Side chain substitutions in a minibinder against aspartate kinase

The target is aspartate kinase from Nocardioidaceae.

Target sequence: MTEQPEQTEQTEQTEQTEQTEQTEQTEQTEQTEQTEQTEQTEQGGYSLSRYPETLAVVRLAAGAEIPLWAESSSVFSITATATETSLVCAGRSVPKKARHHKPLTAFCVDGELDLTAVGILAGLLTPLAEAEIPVFTLSTFDTDWILVPTGMADRAEEAWRRSGHTVAPAVPV

Starting minibinder sequence: GPYPGGLSKEEYFALAKRYVELERAYKRAYRSGALDPEVNAEFEAKYDELPDFIIEQEEAVRRFVKENQ

Folding the sequences together gives this model.
């Protein structure tokens, strides 16, 4: 604040300062809530919860009914497209003959993600890509889920921690 | 035999019972918080030993076990 050359915009700064102060008070109220989450995020980036169950991603035909064996787990997802029905479900319930990938370990980004937050997935996926860890991702209304091969789950945690994120076991709700 | 997989009733019941008991044990481990990655891998291996006709038919398997105990 001792840089007086920036004060040479004082006429615009005076009006911008008043608007900035009103914006700062509104943003400081929202920033206080985000600051608590951002302070955790700044110290470790984002916080993720690791779930103990392992999952499968299953390919079904377009228009297929969801099989009765598709059991809910930490996350259960159905994506119906014109060319396939993609299912995420408990890995233990998937028949061997089903076309699938397993075992996968799920990580959920903690909290509710703000619509204005950009680059959350990019910031979480870039360290995994650099560590050569493949991913399957899901976005929900509140948050993002990142699934990795279970054999690489510990490496995924390490890559995230080196990037400043935190990972902890999921807590019961 | 007349049961799925060409099995006798006794052979089918043995597999069905293994599945039901495995499901109960898994759910207990999950609810109690005992399901760490190593414990989960041990359960997954046991599920992988079961034939698909058991896994695919969970409701029928549970009903069969209940009716034949």
């Amino acid at each position: 604040m001792t840089e007086q050359p920036e004060q040479t915009e004082q006429t615009e700064q005076t009006e911008q300062t008043e608007q900035t102060e009103q914006t700062e008070q509104t943003e400081q109220t929202e920033q206080t809530e985000q600051t608590e989450q951002t302070e955790q995020t700044e110290q470790g980036g984002y916080s993720l919860s690791r779930y103990p169950e392992t999952l499968a991603v299953v390919r079904l035909a377009a228009g297929a009914e969801i099989p009765l064996w598709a059991e809910s787990s930490s996350v259960f997802s159905i994506t119906a497209t014109a060319t396939e029905t993609s299912l995420v479900c408990a890995g233990r319930s998937v028949p061997k003959k089903a076309r699938h990938h397993k075992p996968l370990t799920a990580f959920c980004v903690d909290g509710e993600l703000d619509l204005t937050a950009v680059g959350i997935l990019a910031g979480l996926l870039t360290p995994l890509a650099e560590a050569e860890i493949p991913v399957f991702t899901l976005s929900t209304f509140d948050t993002d889920w990142i699934l990795v091969p279970t054999g690489m789950a510990d490496r995924a945690e390490e890559a995230w921690r080196r990037s400043g994120h935190t990972v902890a076991p999921a807590v019961p709700v | 035999g007349p049961y799925p997989g060409g099995l006798s009733k006794e052979e089918y019941f043995a597999l069905a019972k293994r599945y039901v008991e495995l499901e109960r044990a898994y759910k207990r481990a999950y609810r109690s918080g005992a399901l760490d990655p190593e414990v989960n891998a041990e359960f997954e291996a046991k599920y992988d030993e079961l034939p698909d006709f058991i896994i695919e038919q969970e409701e029928a398997v549970r009903r069969f076990v209940k009716e034949n105990q």

Every structure and effect described here is computed, with no laboratory measurement behind it.

Round 1 makes p.Asn40Trp + p.Asp48Glu in the binder's second helix. Asn40 hydrogen bonds to target Thr54, while Asp48 forms a salt bridge with target Lys102 and a backbone hydrogen bond to target Lys96. Given this pair, binding is expected to be greatly diminished. The variant has no reliable placement on the target. A bulky indole may fit poorly beside Thr54, but the two effects cannot be separated.

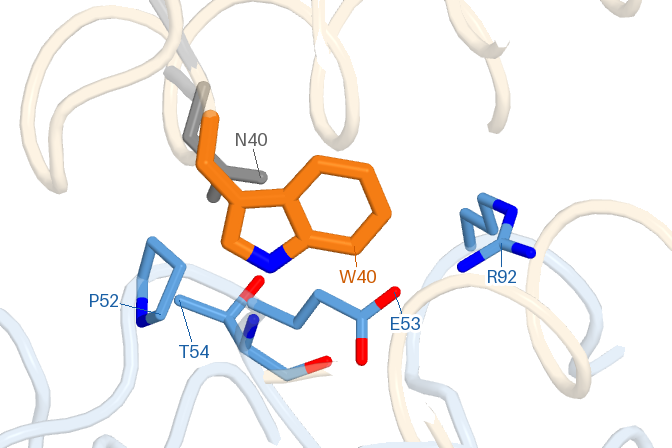
Binder p.Asn40Trp laid onto the earlier pose, with the old side chain gray, the new one orange, and target Pro52, Glu53, Thr54 and Arg92 blue. Each close-up shows one of several predicted models, with close polar atoms joined by dashes; some don't hold up in repeat predictions, and the text doesn't count them.

Round 2 makes p.Tyr47Asp in the same helix, where the tyrosine rests against target Arg92. Taken alone, this variant is predicted to bind far less tightly than the starting design. No convincing complex emerges. Although aspartate complements arginine in charge, Arg92 probably needs the broad surface of a ring here.

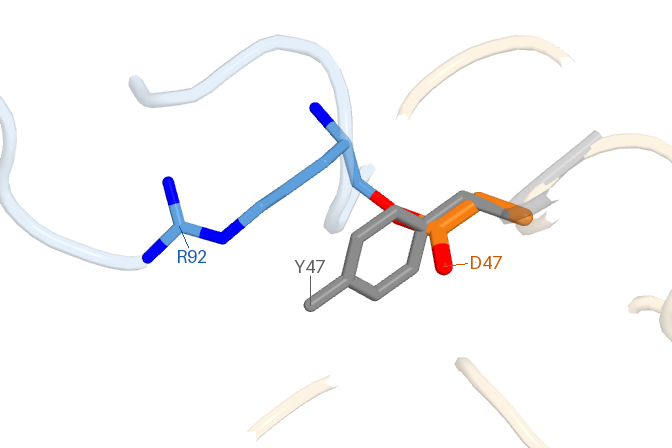
Binder p.Tyr47Asp laid onto the earlier pose, beside target Arg92.

Round 3 combines p.Glu44Gln + p.Glu56Met. Glu44, in the second helix, hydrogen bonds to target Thr54 and touches target Arg92. Glu56, in the third, lies against target Trp69 and Pro95 and forms a salt bridge with target Lys97. The computed outcome is a large loss of binding. The binder's position becomes uncertain, perhaps because two negative charges vanish from beside basic target residues.

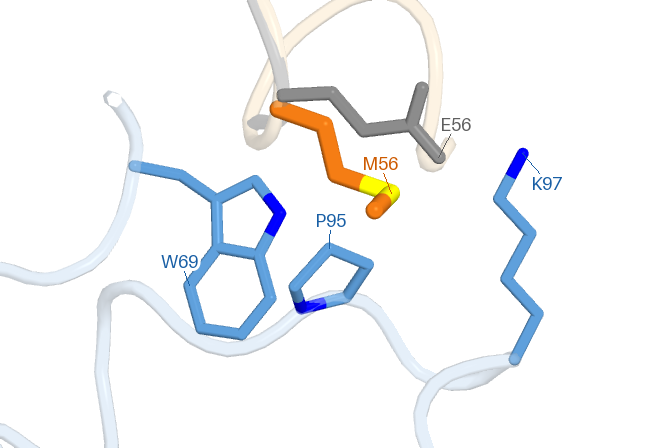
Binder p.Glu56Met laid onto the earlier pose, with target Trp69, Pro95 and Lys97.

Round 4 makes p.Pro37Gln + p.Asn40Leu in the second helix. Pro37 only grazes target Arg50, and Asn40 bonds to target Thr54. With both substitutions, expected binding is much weaker. No bound arrangement is clearly favored. Leucine cannot supply the side chain hydrogen bond, though losing the proline may also matter.

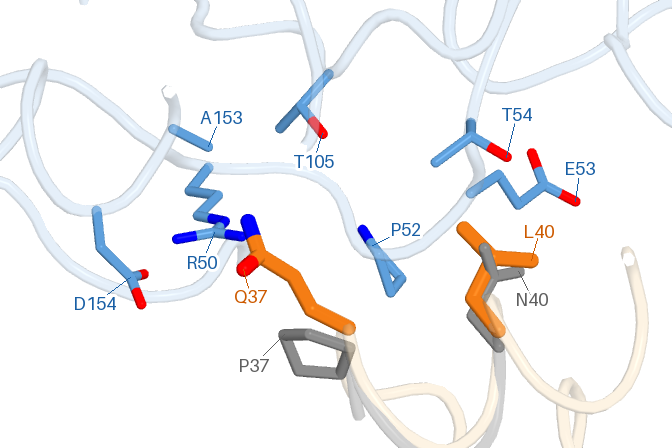
Binder p.Pro37Gln + p.Asn40Leu laid onto the earlier pose, near target Arg50, Pro52, Glu53 and Thr54.

Round 5 makes p.Tyr26Gln in the first helix, replacing the other tyrosine that lies against target Arg92. On its own, this variant is modelled as binding far less tightly than the start. It cannot be placed with confidence, which suggests that Arg92 needs both aromatic neighbors.

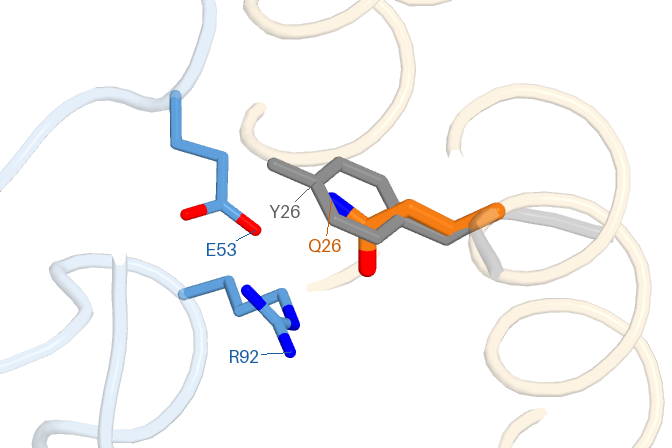
Binder p.Tyr26Gln laid onto the earlier pose, with target Glu53 and Arg92.

Round 6 makes p.Asp36Thr in the loop before the second helix, where the aspartate has no lasting target contact. The outcome is a predicted gain in binding, and this becomes the best design so far. Thr36 has no lasting contact either, but binder Tyr30 leaves target Glu53 to touch target Ser73 and bond to its backbone. The benefit may be indirect, through loop shape or reduced negative charge.

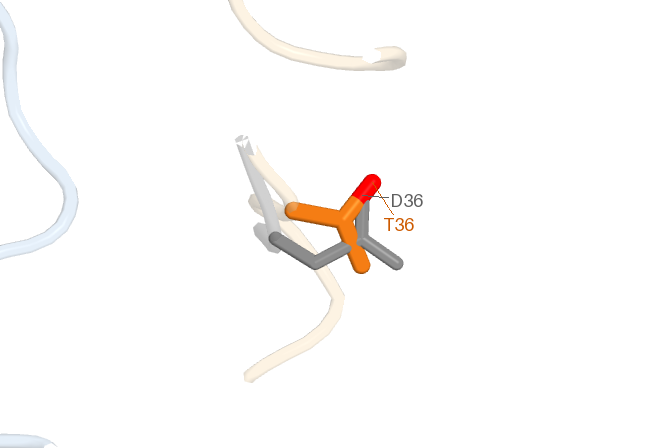
Binder p.Asp36Thr, with no target residue near enough to draw.

Round 7 adds p.Tyr30Thr + p.Glu58Pro. Tyr30, in the first helix, touches target Pro52 and Ser73 and bonds to the latter's backbone. Glu58, in the fourth, sits near the like charge of target Glu71. Given these substitutions, expected binding improves, and both are carried forward. Thr30 merely brushes target Glu53, while Pro58 settles against target Trp69, and binder Pro37 and Asn40 gain contact with target Pro52. Trading repulsion for nonpolar contact plausibly helps, but this round alone cannot assign credit.

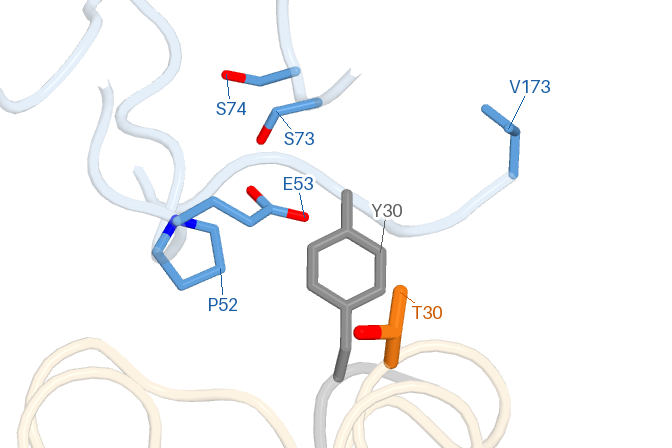
Binder p.Tyr30Thr near target Pro52, Glu53, Ser73 and Ser74.

Round 8 makes p.Glu56Asp, shortening the acid that reaches target Trp69, Pro95 and Lys97. By prediction, this variant may well bind as tightly as the best design so far, and it is not retained. Asp56 loses Trp69 but keeps Pro95 and the Lys97 salt bridge, so charge seems to matter more than length.

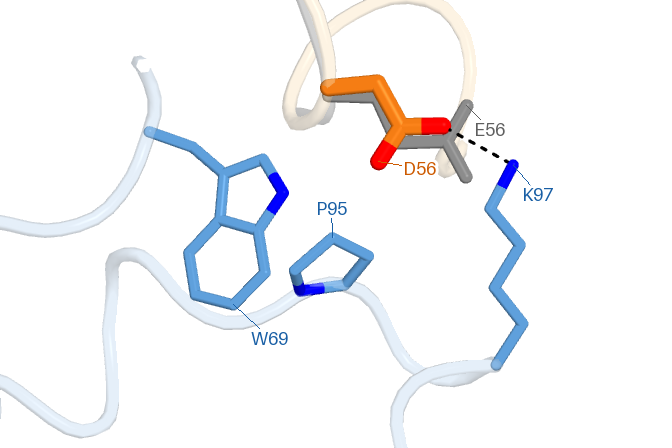
Binder p.Glu56Asp with target Trp69, Pro95 and Lys97.

Round 9 makes p.Tyr47Glu, again replacing a ring that rests on target Arg92. The modelled outcome is a severe loss of binding. As with aspartate, no dependable complex appears. Even with extra reach, an acid apparently cannot stand in for the aromatic surface.

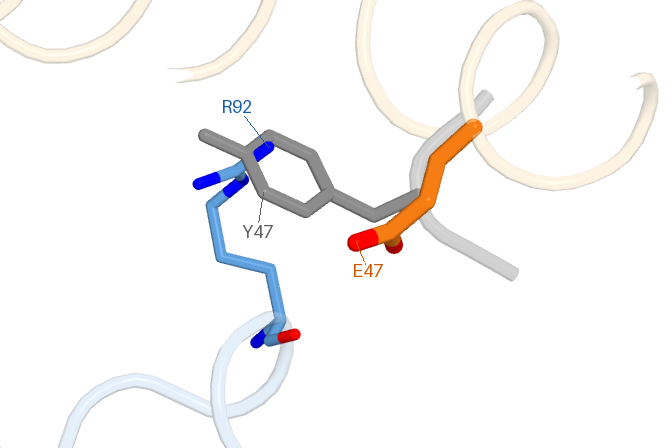
Binder p.Tyr47Glu beside target Arg92.

Round 10 makes p.Pro58Trp, where proline meets target Trp69. Given this substitution, expected binding is sharply diminished. Trp58 touches target Leu68, Trp69 and Glu71 and bonds to the Leu68 backbone. Elsewhere, binder Tyr26 loses a hydrogen bond to target Arg92, and binder Ile55 parts from target Pro95. Accommodating the large ring may disturb the wider fit, despite its added local contacts.

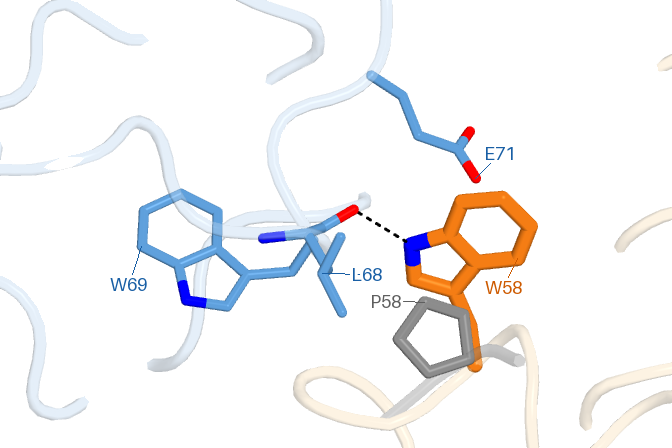
Binder p.Pro58Trp with target Leu68, Trp69 and Glu71.

Round 11 combines p.Leu35Phe + p.Pro58Ile. Leu35, in a loop, lies against target Pro52 and Glu53, and Pro58 against target Trp69. This variant is predicted to bind much less tightly than the best design so far. Phe35 keeps the same partners, but Ile58 finds no stable contact, and binder Asn40 loses a bond to the target Pro52 backbone. Proline's compact shape may suit position 58 especially well, although phenylalanine could share the blame.

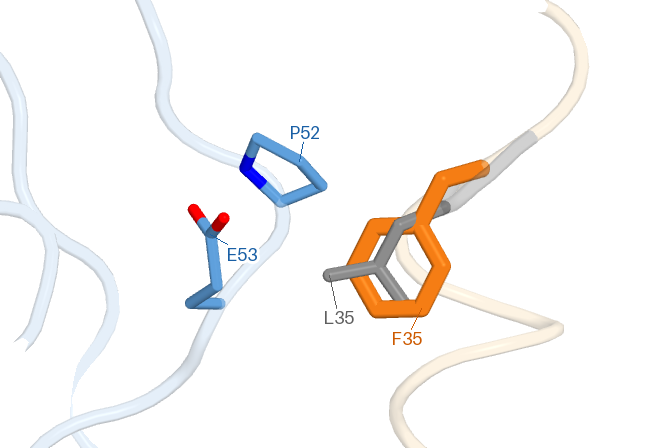
Binder p.Leu35Phe with target Pro52 and Glu53.

Round 12 makes p.Asn40Glu. The asparagine touches target Pro52 and Glu53 and hydrogen bonds to target Thr54 and the Pro52 backbone. The outcome is no real change in predicted binding, so Asn40 stays. Glu40 touches all three residues and bonds to both the side chain and backbone of Thr54. The site appears to accept another polar group that preserves hydrogen bonding.

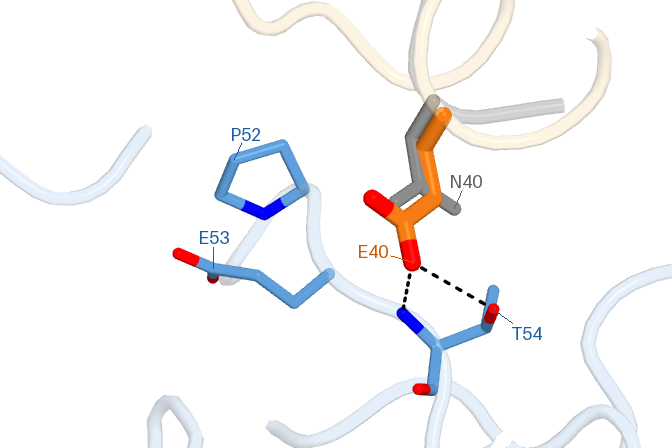
Binder p.Asn40Glu with target Pro52, Glu53 and Thr54.

Round 13 makes p.Thr30Tyr, restoring the original residue where threonine only skims target Glu53. Given this substitution, binding is expected to improve, and the variant becomes the best design so far. Tyr30 contacts target Ser73 and Ser74 and bonds to the Ser73 backbone, while binder Lys27 gains a salt bridge with target Glu71. Tyrosine probably spans a gap that threonine cannot. This design differs from that of round 6 only by Pro58, which points to proline as the source of the gain in round 7.

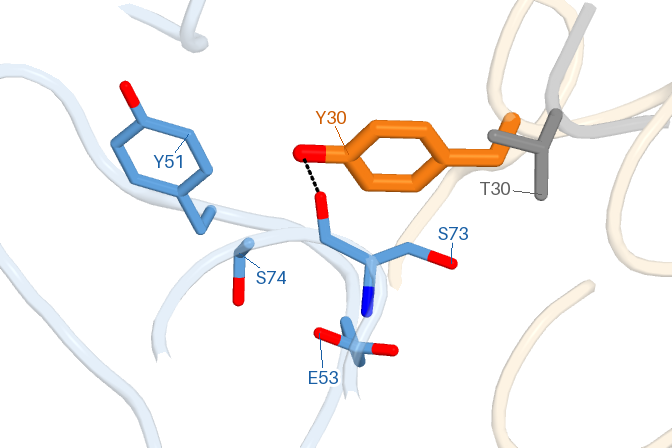
Binder p.Thr30Tyr with target Tyr51, Glu53, Ser73 and Ser74.

Round 14 makes p.Asp52Glu in the third helix. The aspartate nestles against target Pro95 and Lys96 and hydrogen bonds to the backbone of target Lys96 and Lys97. Taken alone, this variant is predicted to bind less tightly than the best design so far. Glu52 keeps those contacts, but binder Asp48 loses its salt bridge with target Lys102, and binder Leu50 its backbone bond to target Lys96. The extra methylene may push neighboring segments apart.

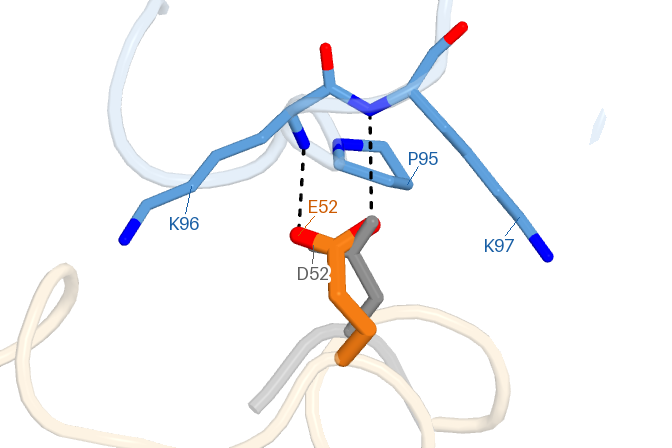
Binder p.Asp52Glu with target Pro95, Lys96 and Lys97.

Round 15 makes p.Glu56Ile, replacing the acid that touches target Trp69 and Pro95 and pairs with target Lys97. The computed outcome is a large loss of binding. Ile56 preserves the packing but cannot form the salt bridge, and the links from binder Lys27 and Tyr30 to target Glu71 and Ser73 also disappear. Set beside the tolerated aspartate, this argues that position 56 needs a negative charge.

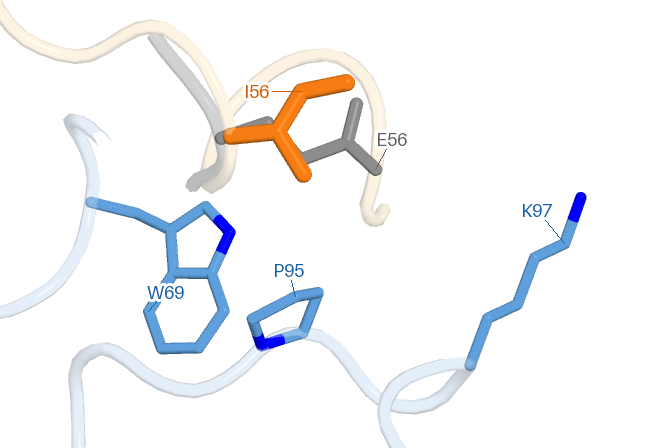
Binder p.Glu56Ile with target Trp69, Pro95 and Lys97.

Round 16 combines p.Glu44Thr + p.Asp52Gln. Glu44 bonds to target Thr54 and the target Arg92 backbone, and Asp52 to the backbone of target Lys96 and Lys97. With this pair, expected binding falls steeply. No credible docking remains. Carboxylates are strong hydrogen bond acceptors, so either neutral replacement, or both, may loosen an anchor.

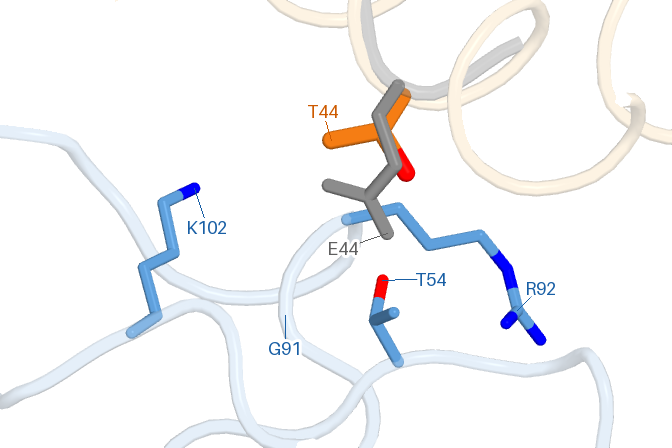
Binder p.Glu44Thr laid onto the earlier pose, with target Thr54, Gly91, Arg92 and Lys102.

Round 17 makes p.Tyr26Arg, where tyrosine both lies against and hydrogen bonds to target Arg92. By itself, this variant is modelled as binding far less tightly than the best design so far. Arg26 brings a positive charge close to Arg92, the binder shifts, and its Tyr30 leaves target Ser73 and Ser74. Repulsion likely compounds the loss of the ring, since neutral glutamine also fares poorly.

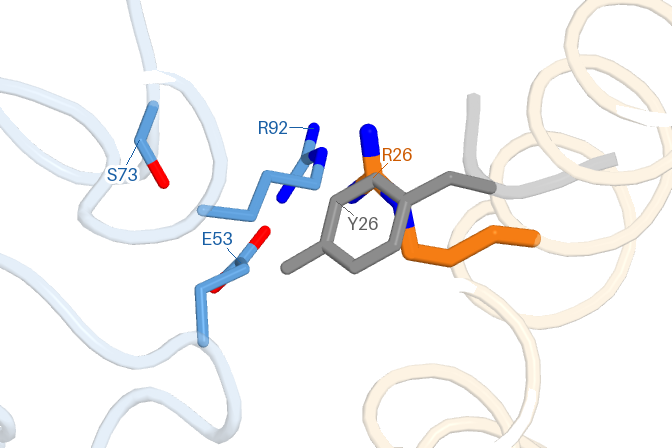
Binder p.Tyr26Arg with target Glu53, Ser73 and Arg92.

Round 18 combines p.Ser32His + p.Asp52Leu. Ser32, in the first helix, has no persistent target contact, whereas Asp52 bonds to the backbone of target Lys96 and Lys97. The predicted outcome is a major loss of binding. His32 also lacks a steady partner, and Leu52 touches target Pro95 and Lys97 without hydrogen bonding. Binder Tyr26, Lys27 and Tyr30 lose polar contacts too. Removing the aspartate is the likelier cause, though it is not isolated here.

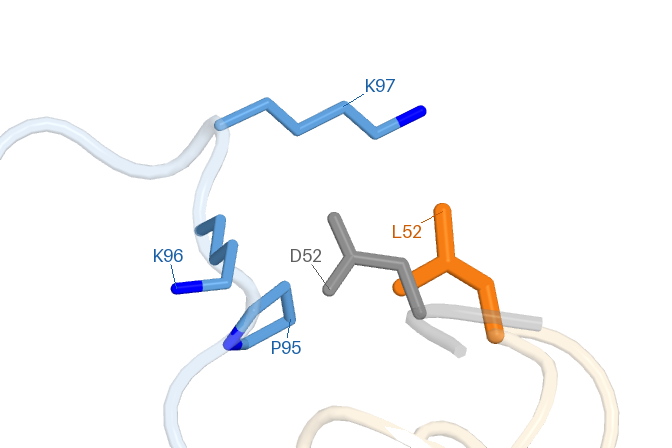
Binder p.Asp52Leu with target Pro95, Lys96 and Lys97.

The best design overall is that of round 13. It carries p.Asp36Thr + p.Glu58Pro, has a confidently modelled interface, and is predicted to bind far better than the start.

Final sequence: GPYPGGLSKEEYFALAKRYVELERAYKRAYRSGALTPEVNAEFEAKYDELPDFIIEQPEAVRRFVKENQ

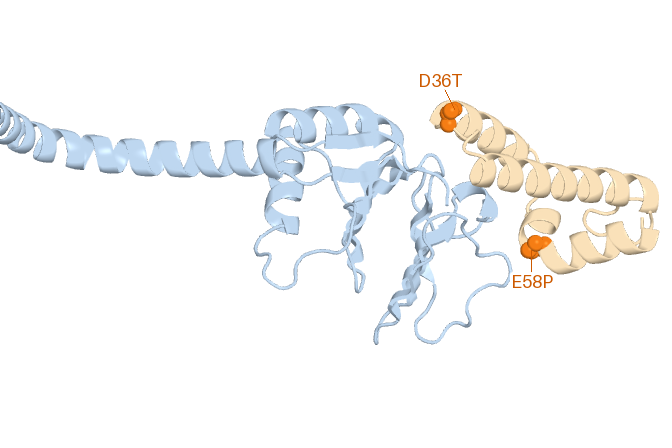
The whole final complex, with the target pale blue, the binder pale orange, and the side chains from p.Asp36Thr + p.Glu58Pro as orange spheres.

Against this target, the predictions favor a binder that meets target Arg92 with aromatic rings at positions 26 and 47 and reaches target Ser73 with a tyrosine at 30. They favor acids facing the target's lysines: a short aspartate at 52 for the Lys96 and Lys97 backbone, and either acid at 56 for the Lys97 side chain. Binder Glu44 and Asp48 also make polar contacts, although neither is tested alone. Position 40 suits asparagine or glutamate, bonding to target Thr54. A compact proline is preferred at 58, beside target Trp69, and threonine over aspartate at 36.

The predictions disfavor replacing the tyrosines around Arg92 with acids at 47 or with glutamine or arginine at 26. They also weigh against lengthening the acid at 52, removing the charge at 56, and placing either a bulky ring or a negative charge at 58, near target Glu71.